The target is a response regulator transcription factor from Bacteroidota, possibly a single domain of it.

Target sequence: MSPEVLFSNREMEVLSLIAKGYRTYEMAEKLFISGKTIETHRKNLIHKSQVKNTAELIAFAHERGLL

Starting antibody Fv, numbered sequentially along each chain: VH: QVQLQESGPGLVKPSETLSLTCTVSGGSISLPIYRLGWIRQPPGKGLEWIGSISSSGSTYYNPSLKSRVTISVDTSKNQFSLKMNSMTAADTAVYYCARGQQLVSITSPKPHATLFGYWGQGTLVTVSS VL: QSALTQPPSVSGAPGQRVAISCTGSSANIGDDPTIHWYQQLPRTAPKLLIYGKNNRPSGVPDRFSGSQSGTSASLVITGLQPEDEADYFCQSRIEDEPVEVFGTGTKVTVL

The two are predicted to dock like this:
């Protein structure tokens, strides 16, 4: 597995909104996509970062200067 | 899809200032992961990185050009710009804007080379002497 | 002087394998640098071809691959095609500086 990963444009948008504390329905409204699609992006972020959950994802993102 | 377009004058007189703008459509420039770059290529020669700017306004410049380069960003217009003072014939080149992003490392927060995934078409700037 | 050196040109017949080297030093780009590759077709903008050691973006044929040993990297094109005739540039970052550097460039000629 490569230690380098590339987040998609949509994944970075979702990450930014999660960090600002928006709930799934708010993010769906802001990005004009479904809540199911938001949750898919969240799962992809967590998987790509090899973290356990959203809280760890946010900590990971802060450490890398993504937020 | 993300598109970048350079705009500005194609002819600059010696000693004057080049001013170019890159307009981005189909995507944002505001995320912290982005590095918005200017790269030039003299005719028949290689690529030279001029500098980059983050969405927060932090600037990074090629040390050989730093004294005469200013890069700025206007997120409200989805644009970023290049000014280069004291132009000479040696500055004749195709100028590209590019949207780069930081590559993410799972194992370390160490920064990597910027990944320039999206480029404009380039604009030729001739410095007439 | 660029911190990343490439041969000025390489050539091959259709179907052959060509390799393009990109040589740096740990003093300039560190011990385990990230090296990207770009393809520039005639009169067009560069296009990202390989990022990191060997990651292909969507749309890049699998006949393009990268490898790296220390501060030296190679771009390999197998099954060379006429449309691969282009200039190829590597790129890295100066160690401990937010300074990007492109390699000197290699022209690939398809015979």
């Amino acid at each position: 597995m490569s230690p380098e990963v590339l987040f998609s444009n949509r994944e970075m948008e979702v990450l930014s909104l999660i960090a600002k504390g928006y709930r799934t329905y708010e993010m769906a409204e802001k990005l004009f996509i479904s809540g199911k699609t938001i949750e898919t992006h969240r799962k992809n972020l967590i998987h790509k970062s090899q973290v356990k959950n959203t809280a760890e994802l946010i900590a990971f993102a802060h450490e890398r200067g993504l937020l | 899809q993300v598109q970048l377009q350079e705009s500005g004058p194609g002819l600059v007189k010696p000693s004057e200032t080049l001013s170019l703008t890159c307009t981005v459509s189909g995507g944002s420039i505001s995320l912290p992961i982005y590095r918005l770059g200017w790269i030039r290529q003299p005719p028949g020669k290689g690529l030279e990185w001029i500098g980059s700017i983050s969405s927060s306004g932090s600037t990074y410049y090629n040390p050989s050009l730093k004294s005469r380069v200013t890069i700025s960003v206007d997120t409200s217009k989805n644009q970023f710009s290049l000014k280069m003072n004291s132009m000479t014939a040696a500055d004749t080149a195709v100028y590209y804007c590019a949207r780069g992003q930081q590559l993410v490392s799972i194992t370390s927060p160490k920064p990597h080379a910027t990944l320039f995934g999206y480029w404009g078409q380039g604009t030729l700037v001739t410095v007439s002497s | 002087q660029s911190a990343l050196t490439q041969p000025p040109s390489v050539s091959g017949a259709p179907g052959q394998r060509v390799a393009i080297s990109c040589t740096g030093s740990s003093a300039n780009i560190g011990d385990d640098p990230t090296i990207h590759w770009y393809q520039q077709l005639p009169r067009t903008a560069p296009k990202l071809l390989i990022y990191g050691k060997n990651n292909r973006p969507s749309g890049v044929p699998d006949r393009f691959s990268g490898s790296q040993s220390g501060t030296s990297a190679s771009l390999v094109i197998t099954g060379l095609q006429p449309e691969d005739e282009a200039d190829y540039f590597c790129q890295s970052r100066i160690e401990d500086e937010p300074v990007e550097v492109f390699g000197t460039g290699t022209k690939v000629t398809v015979l």

All structures and outcomes here are a model's predictions, plausible but untested by experiment.

Round 1 makes heavy-chain P32R, which is predicted to be harmless but no improvement. Pro32, in CDR-H1, rests against the target's terminal Leu66 and Leu67. Arginine keeps both contacts and adds a hydrogen bond to the Leu67 backbone, without apparent benefit. The starting design remains the incumbent.

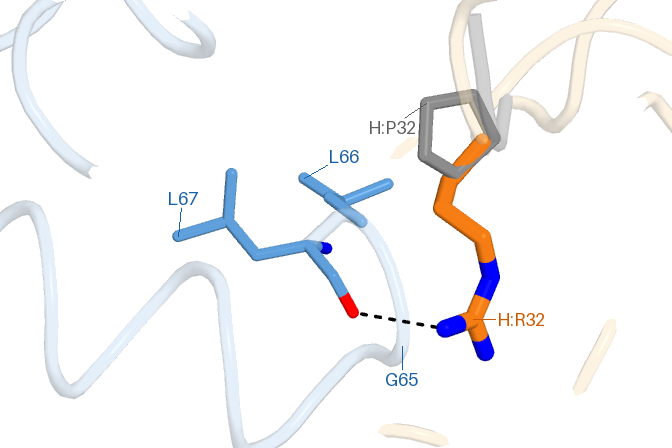
Heavy-chain P32R beside target Gly65, Leu66 and Leu67, with the old side chain gray, the new one orange and target residues blue. The close-ups each come from a single predicted structure, whose polar contacts are dashed; the text counts only contacts that most of the models share.

Round 2 combines heavy-chain R99Q + light-chain Y51W, and the modelled interaction holds about level. In CDR-H3, Arg99 hydrogen-bonds to target Asn9, which the shorter glutamine only grazes. At framework position 51, tryptophan covers target Leu6 as tyrosine does. Both changes may be minor, or they may cancel. Neither is kept.

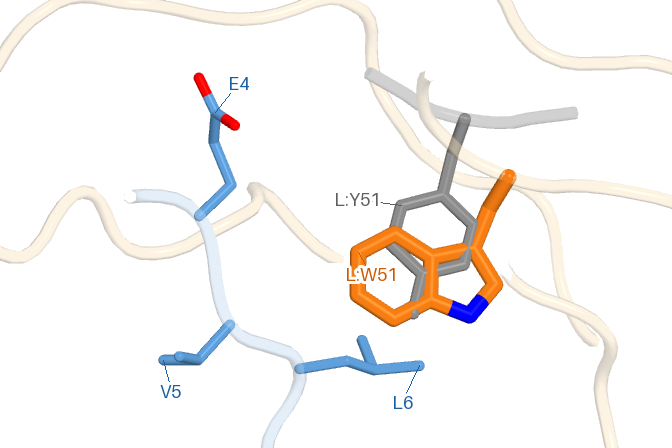
Light-chain Y51W near target Glu4, Val5 and Leu6.

Round 3, heavy-chain I33T + V104W, comes out behind in the prediction. Ile33 lies against target Met12 and Leu66. Val104, in CDR-H3, pairs its backbone with target Val5 and nestles among Val5, Phe7, Phe60 and Leu66. The variant cannot be placed reliably, so any explanation is tentative: tryptophan may overfill that hydrophobic patch, and threonine offers less nonpolar surface than isoleucine.

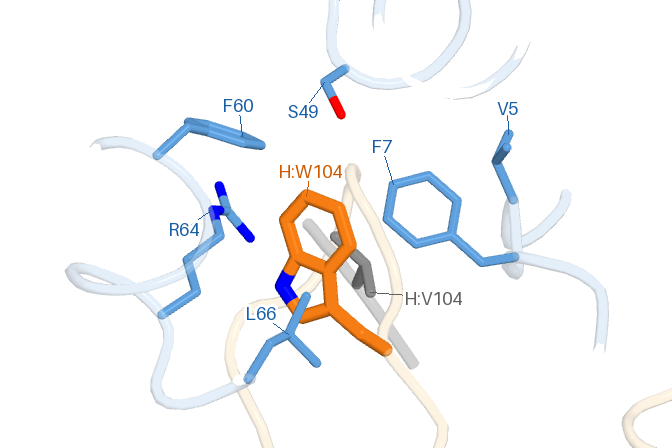
Heavy-chain V104W among target Val5, Phe7, Phe60 and Leu66.

With heavy-chain L103P + T107A in round 4, the modelled interaction gets weaker. Leu103 leans on target Glu4, while Thr107 brushes target Pro3 and Arg64. The new binding geometry is uncertain. Proline restricts the backbone and might disturb the pairing made by neighboring Val104, but alanine's share is unknown. The incumbent stands.

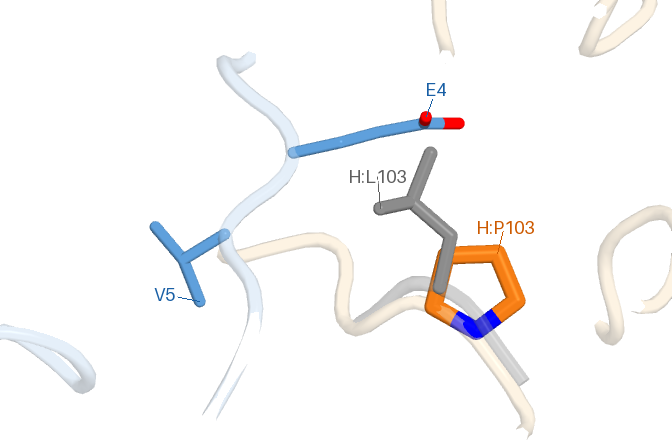
Heavy-chain L103P beside target Glu4 and Val5.

Round 5 brings heavy-chain P32R + I33G, and the pair is predicted to be helpful. Arg32 contacts target Leu67. Gly33 gives up isoleucine's contacts with target Met12 and Leu66 but forms a backbone hydrogen bond with Leu66. Heavy-chain Tyr34 now covers Met12, and heavy-chain Gln102 reaches Leu66. Since P32R alone is neutral, glycine appears to make the difference, at least beside arginine, perhaps by letting the backbone approach more closely. This becomes the incumbent.

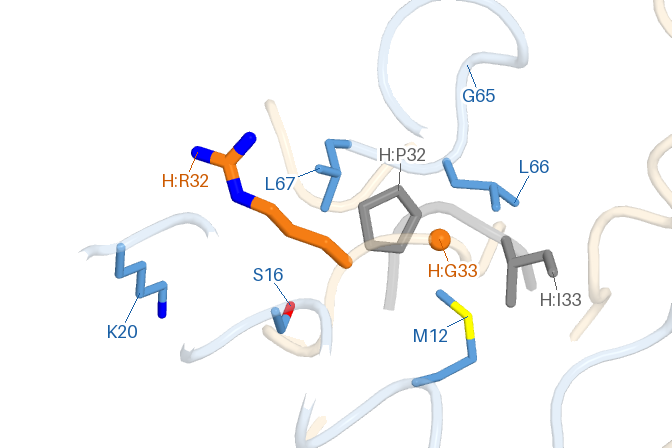
Heavy-chain P32R + I33G near target Met12, Leu66 and Leu67.

Round 6 tries heavy-chain G33L + light-chain Y51V, and the design falls behind in the prediction, with no dependable model of the complex. Leucine restores bulk where Gly33 bonds to the backbone of target Leu66, and valine replaces the ring covering target Leu6. Either could be responsible.

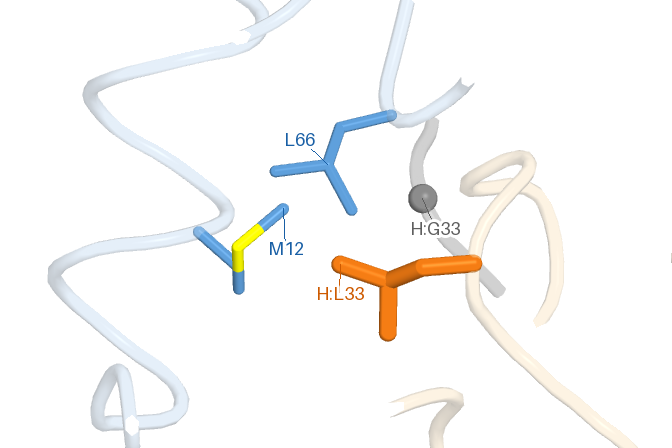
Heavy-chain G33L near target Met12 and Leu66.

In round 7, heavy-chain R32N + L103P + P109D is predicted to be harmful. In the incumbent, these positions touch target Leu67, Glu4 and Leu6, and Glu63, respectively. The variant's placement is unreliable, though aspartate could plausibly repel Glu63. Proline at 103 again accompanies a setback, without being tested alone.

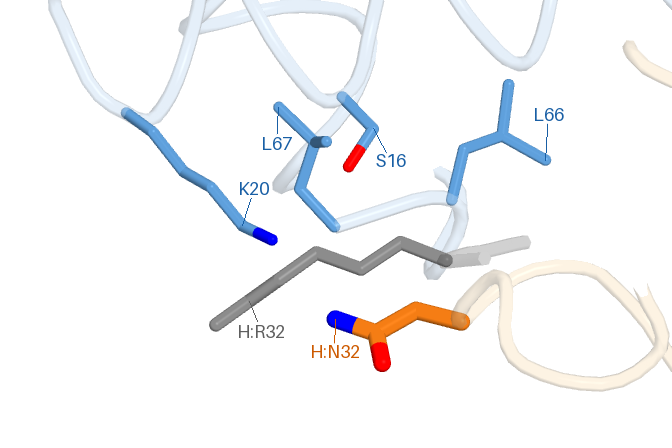
Heavy-chain R32N near target Ser16, Lys20, Leu66 and Leu67.

Round 8 introduces heavy-chain L31V + I106M + T107G, and the modelled interaction gets much stronger. Leu31 touches target Glu13, whereas the smaller valine fits against Met12, Glu13 and Ser16. Met106 trades isoleucine's backbone bonds to target Pro3 and Arg64, and its close fit with Pro3 and Val5, for a position against Ser49 and Gln50. Gly107 takes over hydrogen bonding to Arg64, which threonine only skims.

Heavy-chain Ser30 and Arg32 also reach target Lys20, while the bonds from heavy-chain Gly33 to Leu66 and Tyr34 to Asn9 disappear. Both loops seem to resettle, and no single change can take the credit. All three enter the incumbent.

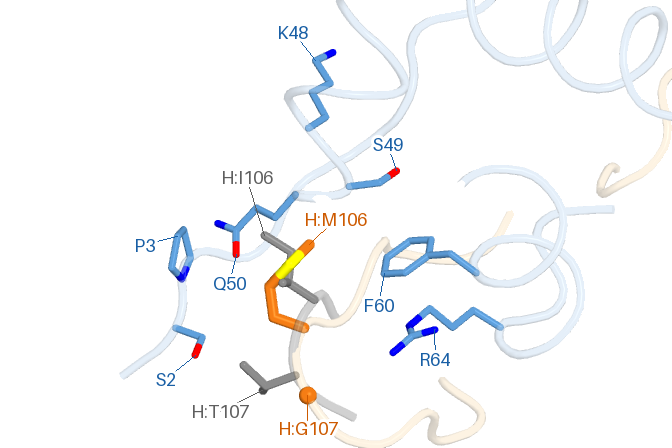
Heavy-chain I106M + T107G near target Pro3, Ser49, Gln50 and Arg64.

Heavy-chain Q102H, in round 9, comes out far behind in the prediction. Gln102 makes only light contacts around target Leu6 and Arg64 to Leu66. Histidine pairs its backbone with target Phe7 and touches Phe7 and Met12, but CDR-H1 loses Ser30's bond to target Lys20 and the contacts of Val31 and Arg32 with target Ser16. The local gain seems to shift the binder at a greater cost elsewhere.

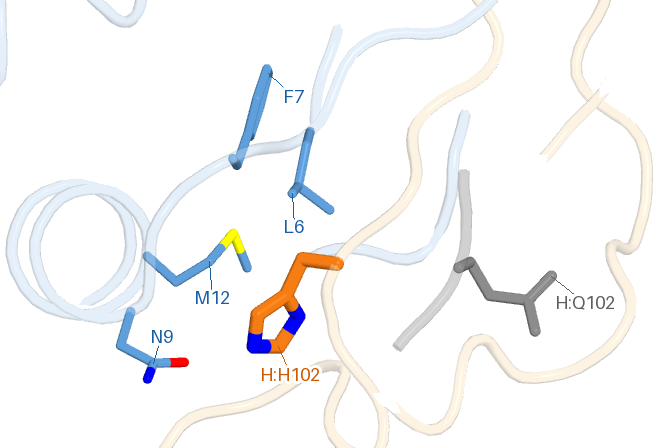
Heavy-chain Q102H near target Phe7 and Met12, with the old binder laid onto the new pose.

Round 10 makes heavy-chain S30D, and the modelled interaction gets stronger. Aspartate keeps serine's backbone hydrogen bond to target Lys20 and adds a salt bridge with it. Heavy-chain Met106 also gains contact with target Pro3. Placing a negative charge beside the lysine is the likely reason for the improvement, and Asp30 joins the incumbent.

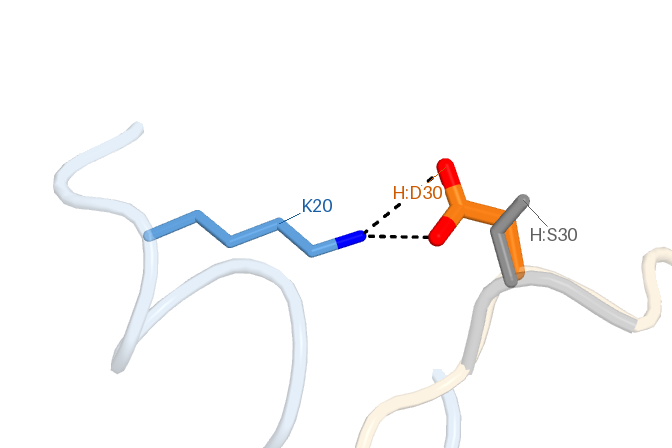
Heavy-chain S30D beside target Lys20.

Round 11 pairs heavy-chain G33L + M106I, which is predicted to be very harmful. Leu33 presses against target Met12 and Glu13, where glycine makes little contact, and Ile106 recovers its backbone bonds to target Pro3 and Arg64. However, heavy-chain Asp30 loses target Lys20, and heavy-chain Arg32 ends up close to that like charge. Bulk at 33 may displace CDR-H1, though the changes cannot be separated.

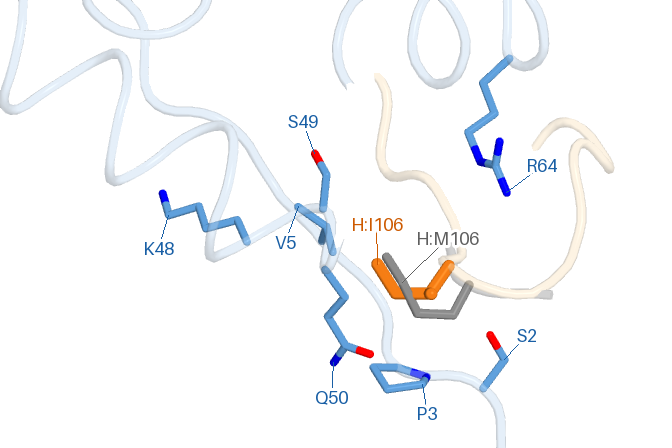
Heavy-chain M106I near target Pro3, Val5, Gln50 and Arg64.

Under heavy-chain Y34H + Q101D + S108L in round 12, the modelled interaction gets much weaker. Histidine retains little of Tyr34's contact with target Met12. Gln101 touches target Leu6 and Met12 and hydrogen-bonds to the Phe7 backbone, and the shorter, charged aspartate largely loses that hold. Position 108 stays marginal, near target Arg64. Uncovering the hydrophobic Leu6 and Met12 is a plausible cause.

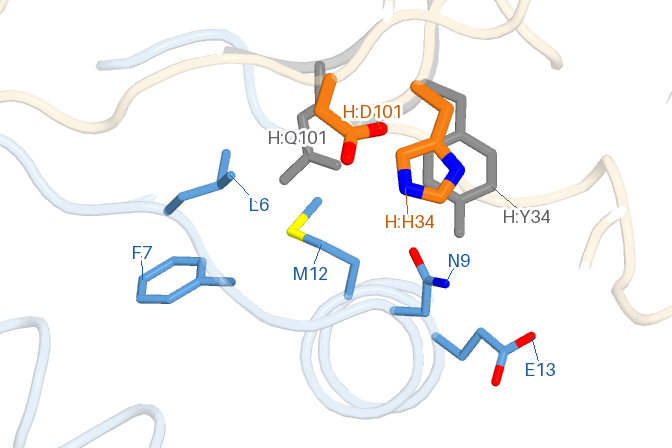
Heavy-chain Q101D + Y34H near target Leu6, Phe7 and Met12.

Round 13, heavy-chain G107E + light-chain K53N, trails the incumbent in the prediction. Glu107 touches target Pro3 but loses glycine's backbone bond to target Arg64. In CDR-L2, Lys53 lies against target Glu4 with a backbone hydrogen bond, whereas asparagine makes no lasting contact. Both losses may contribute.

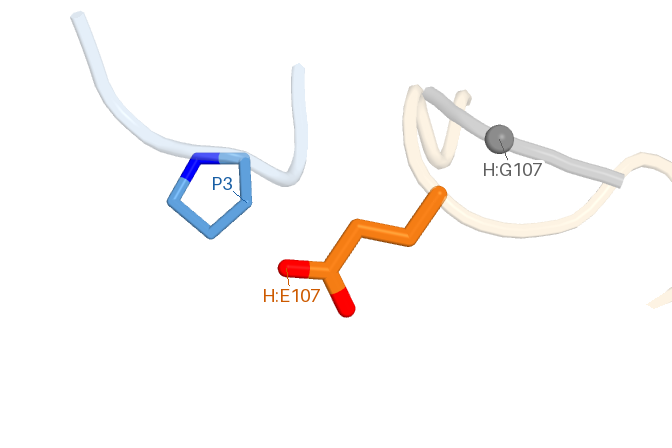
Heavy-chain G107E beside target Pro3.

Round 14 tests heavy-chain S105L + L115H, and the result is a weaker modelled interaction. Leu105 keeps serine's backbone bond to target Arg64 and adds contacts with Ser2 and Glu4. His115 lets go of target Leu6, which leucine covers. Heavy-chain Gln101 also loses target Leu6 and Phe7, and heavy-chain Tyr34 loses Met12. These hydrophobic contacts probably matter more than the new ones.

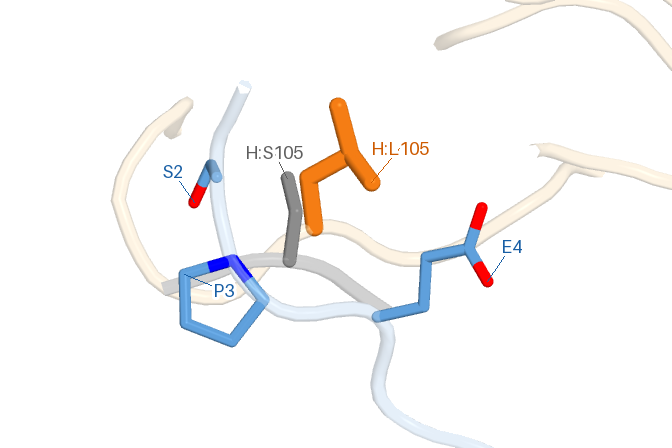
Heavy-chain S105L near target Ser2, Pro3 and Glu4.

In round 15, heavy-chain G33D + R35K lands far behind in the prediction. Asp33 only grazes target Gly65 and Leu66. Arg35 hydrogen-bonds to the Gly65 backbone, and lysine, despite the same charge, makes no steady contact. Heavy-chain Asp30 and Val31 also lose target Lys20 and Ser16, respectively, again suggesting a displaced CDR-H1.

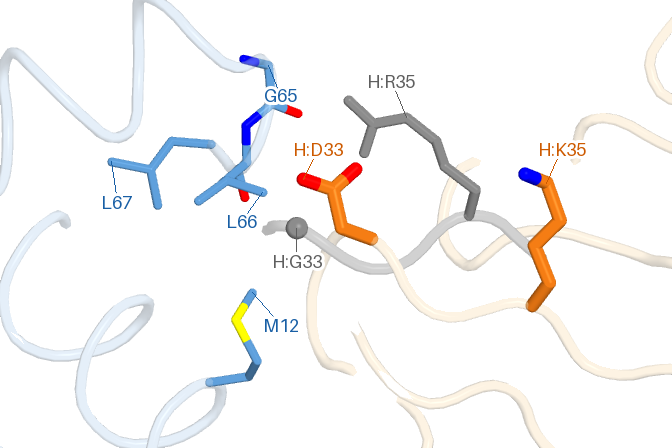
Heavy-chain G33D + R35K near target Met12, Gly65 and Leu66.

Round 16 combines heavy-chain G33E + Y118K and is predicted to be very harmful. Glutamate puts bulk and charge near target Met12 and Leu66, while lysine replaces a CDR-H3 tyrosine that both rests on and hydrogen-bonds to target Asn9. Without a trustworthy model of the complex, the cause remains open.

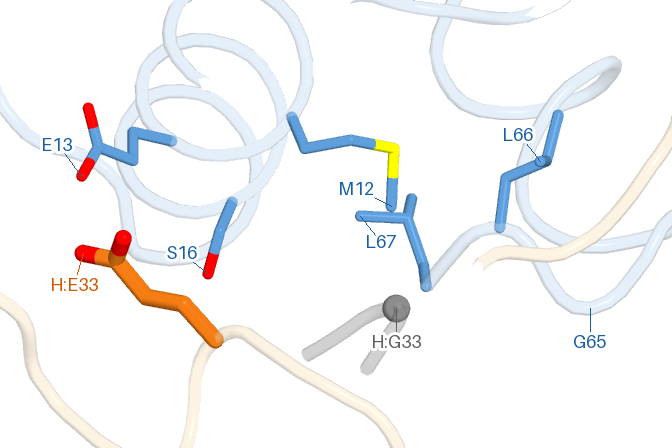
Heavy-chain G33E near target Met12, Glu13 and Leu66, with the variant laid onto the earlier design's pose.

The best design is the round 10 incumbent, carrying heavy-chain S30D + L31V + P32R + I33G + I106M + T107G. It comes out far ahead of the start in the prediction, with a confidently modelled interface.

Final sequence: VH: QVQLQESGPGLVKPSETLSLTCTVSGGSIDVRGYRLGWIRQPPGKGLEWIGSISSSGSTYYNPSLKSRVTISVDTSKNQFSLKMNSMTAADTAVYYCARGQQLVSMGSPKPHATLFGYWGQGTLVTVSS VL: QSALTQPPSVSGAPGQRVAISCTGSSANIGDDPTIHWYQQLPRTAPKLLIYGKNNRPSGVPDRFSGSQSGTSASLVITGLQPEDEADYFCQSRIEDEPVEVFGTGTKVTVL

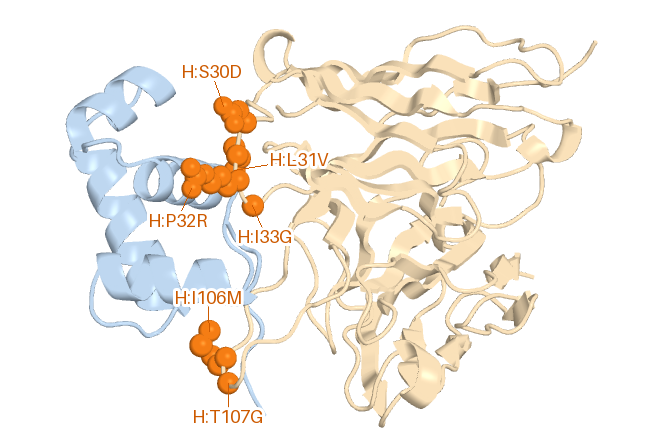
The final complex, with the target pale blue, the binder pale orange and side chains that differ from the start as orange spheres.

For this target, the predictions favor a well-seated CDR-H1: an acidic heavy-chain residue 30 facing target Lys20, a compact hydrophobic residue 31 against Met12, Glu13 and Ser16, and glycine at 33. Heavy-chain Arg32 lies along target Lys20 and Leu67, Tyr34 covers Met12, and Arg35 reaches the Gly65 backbone.

In CDR-H3, they favor keeping Val104 in the target's Val5, Phe7, Phe60 and Leu66 patch, Gln101 and Leu115 over target Leu6, and Tyr118 at target Asn9. A flexible Met106 sits by target Ser49 and Gln50, with Gly107 bonding to target Arg64. Light-chain Tyr51 and Lys53 add an aromatic contact with target Leu6 and a hold on Glu4.

The predictions argue most clearly against histidine at heavy-chain 102. On evidence from combined changes only, they also disfavor restoring a side chain at 33, proline at 103, a large ring at 104 and uncovering target Leu6 or Met12. New contacts are not expected to help if they pull CDR-H1 away from target Ser16 and Lys20.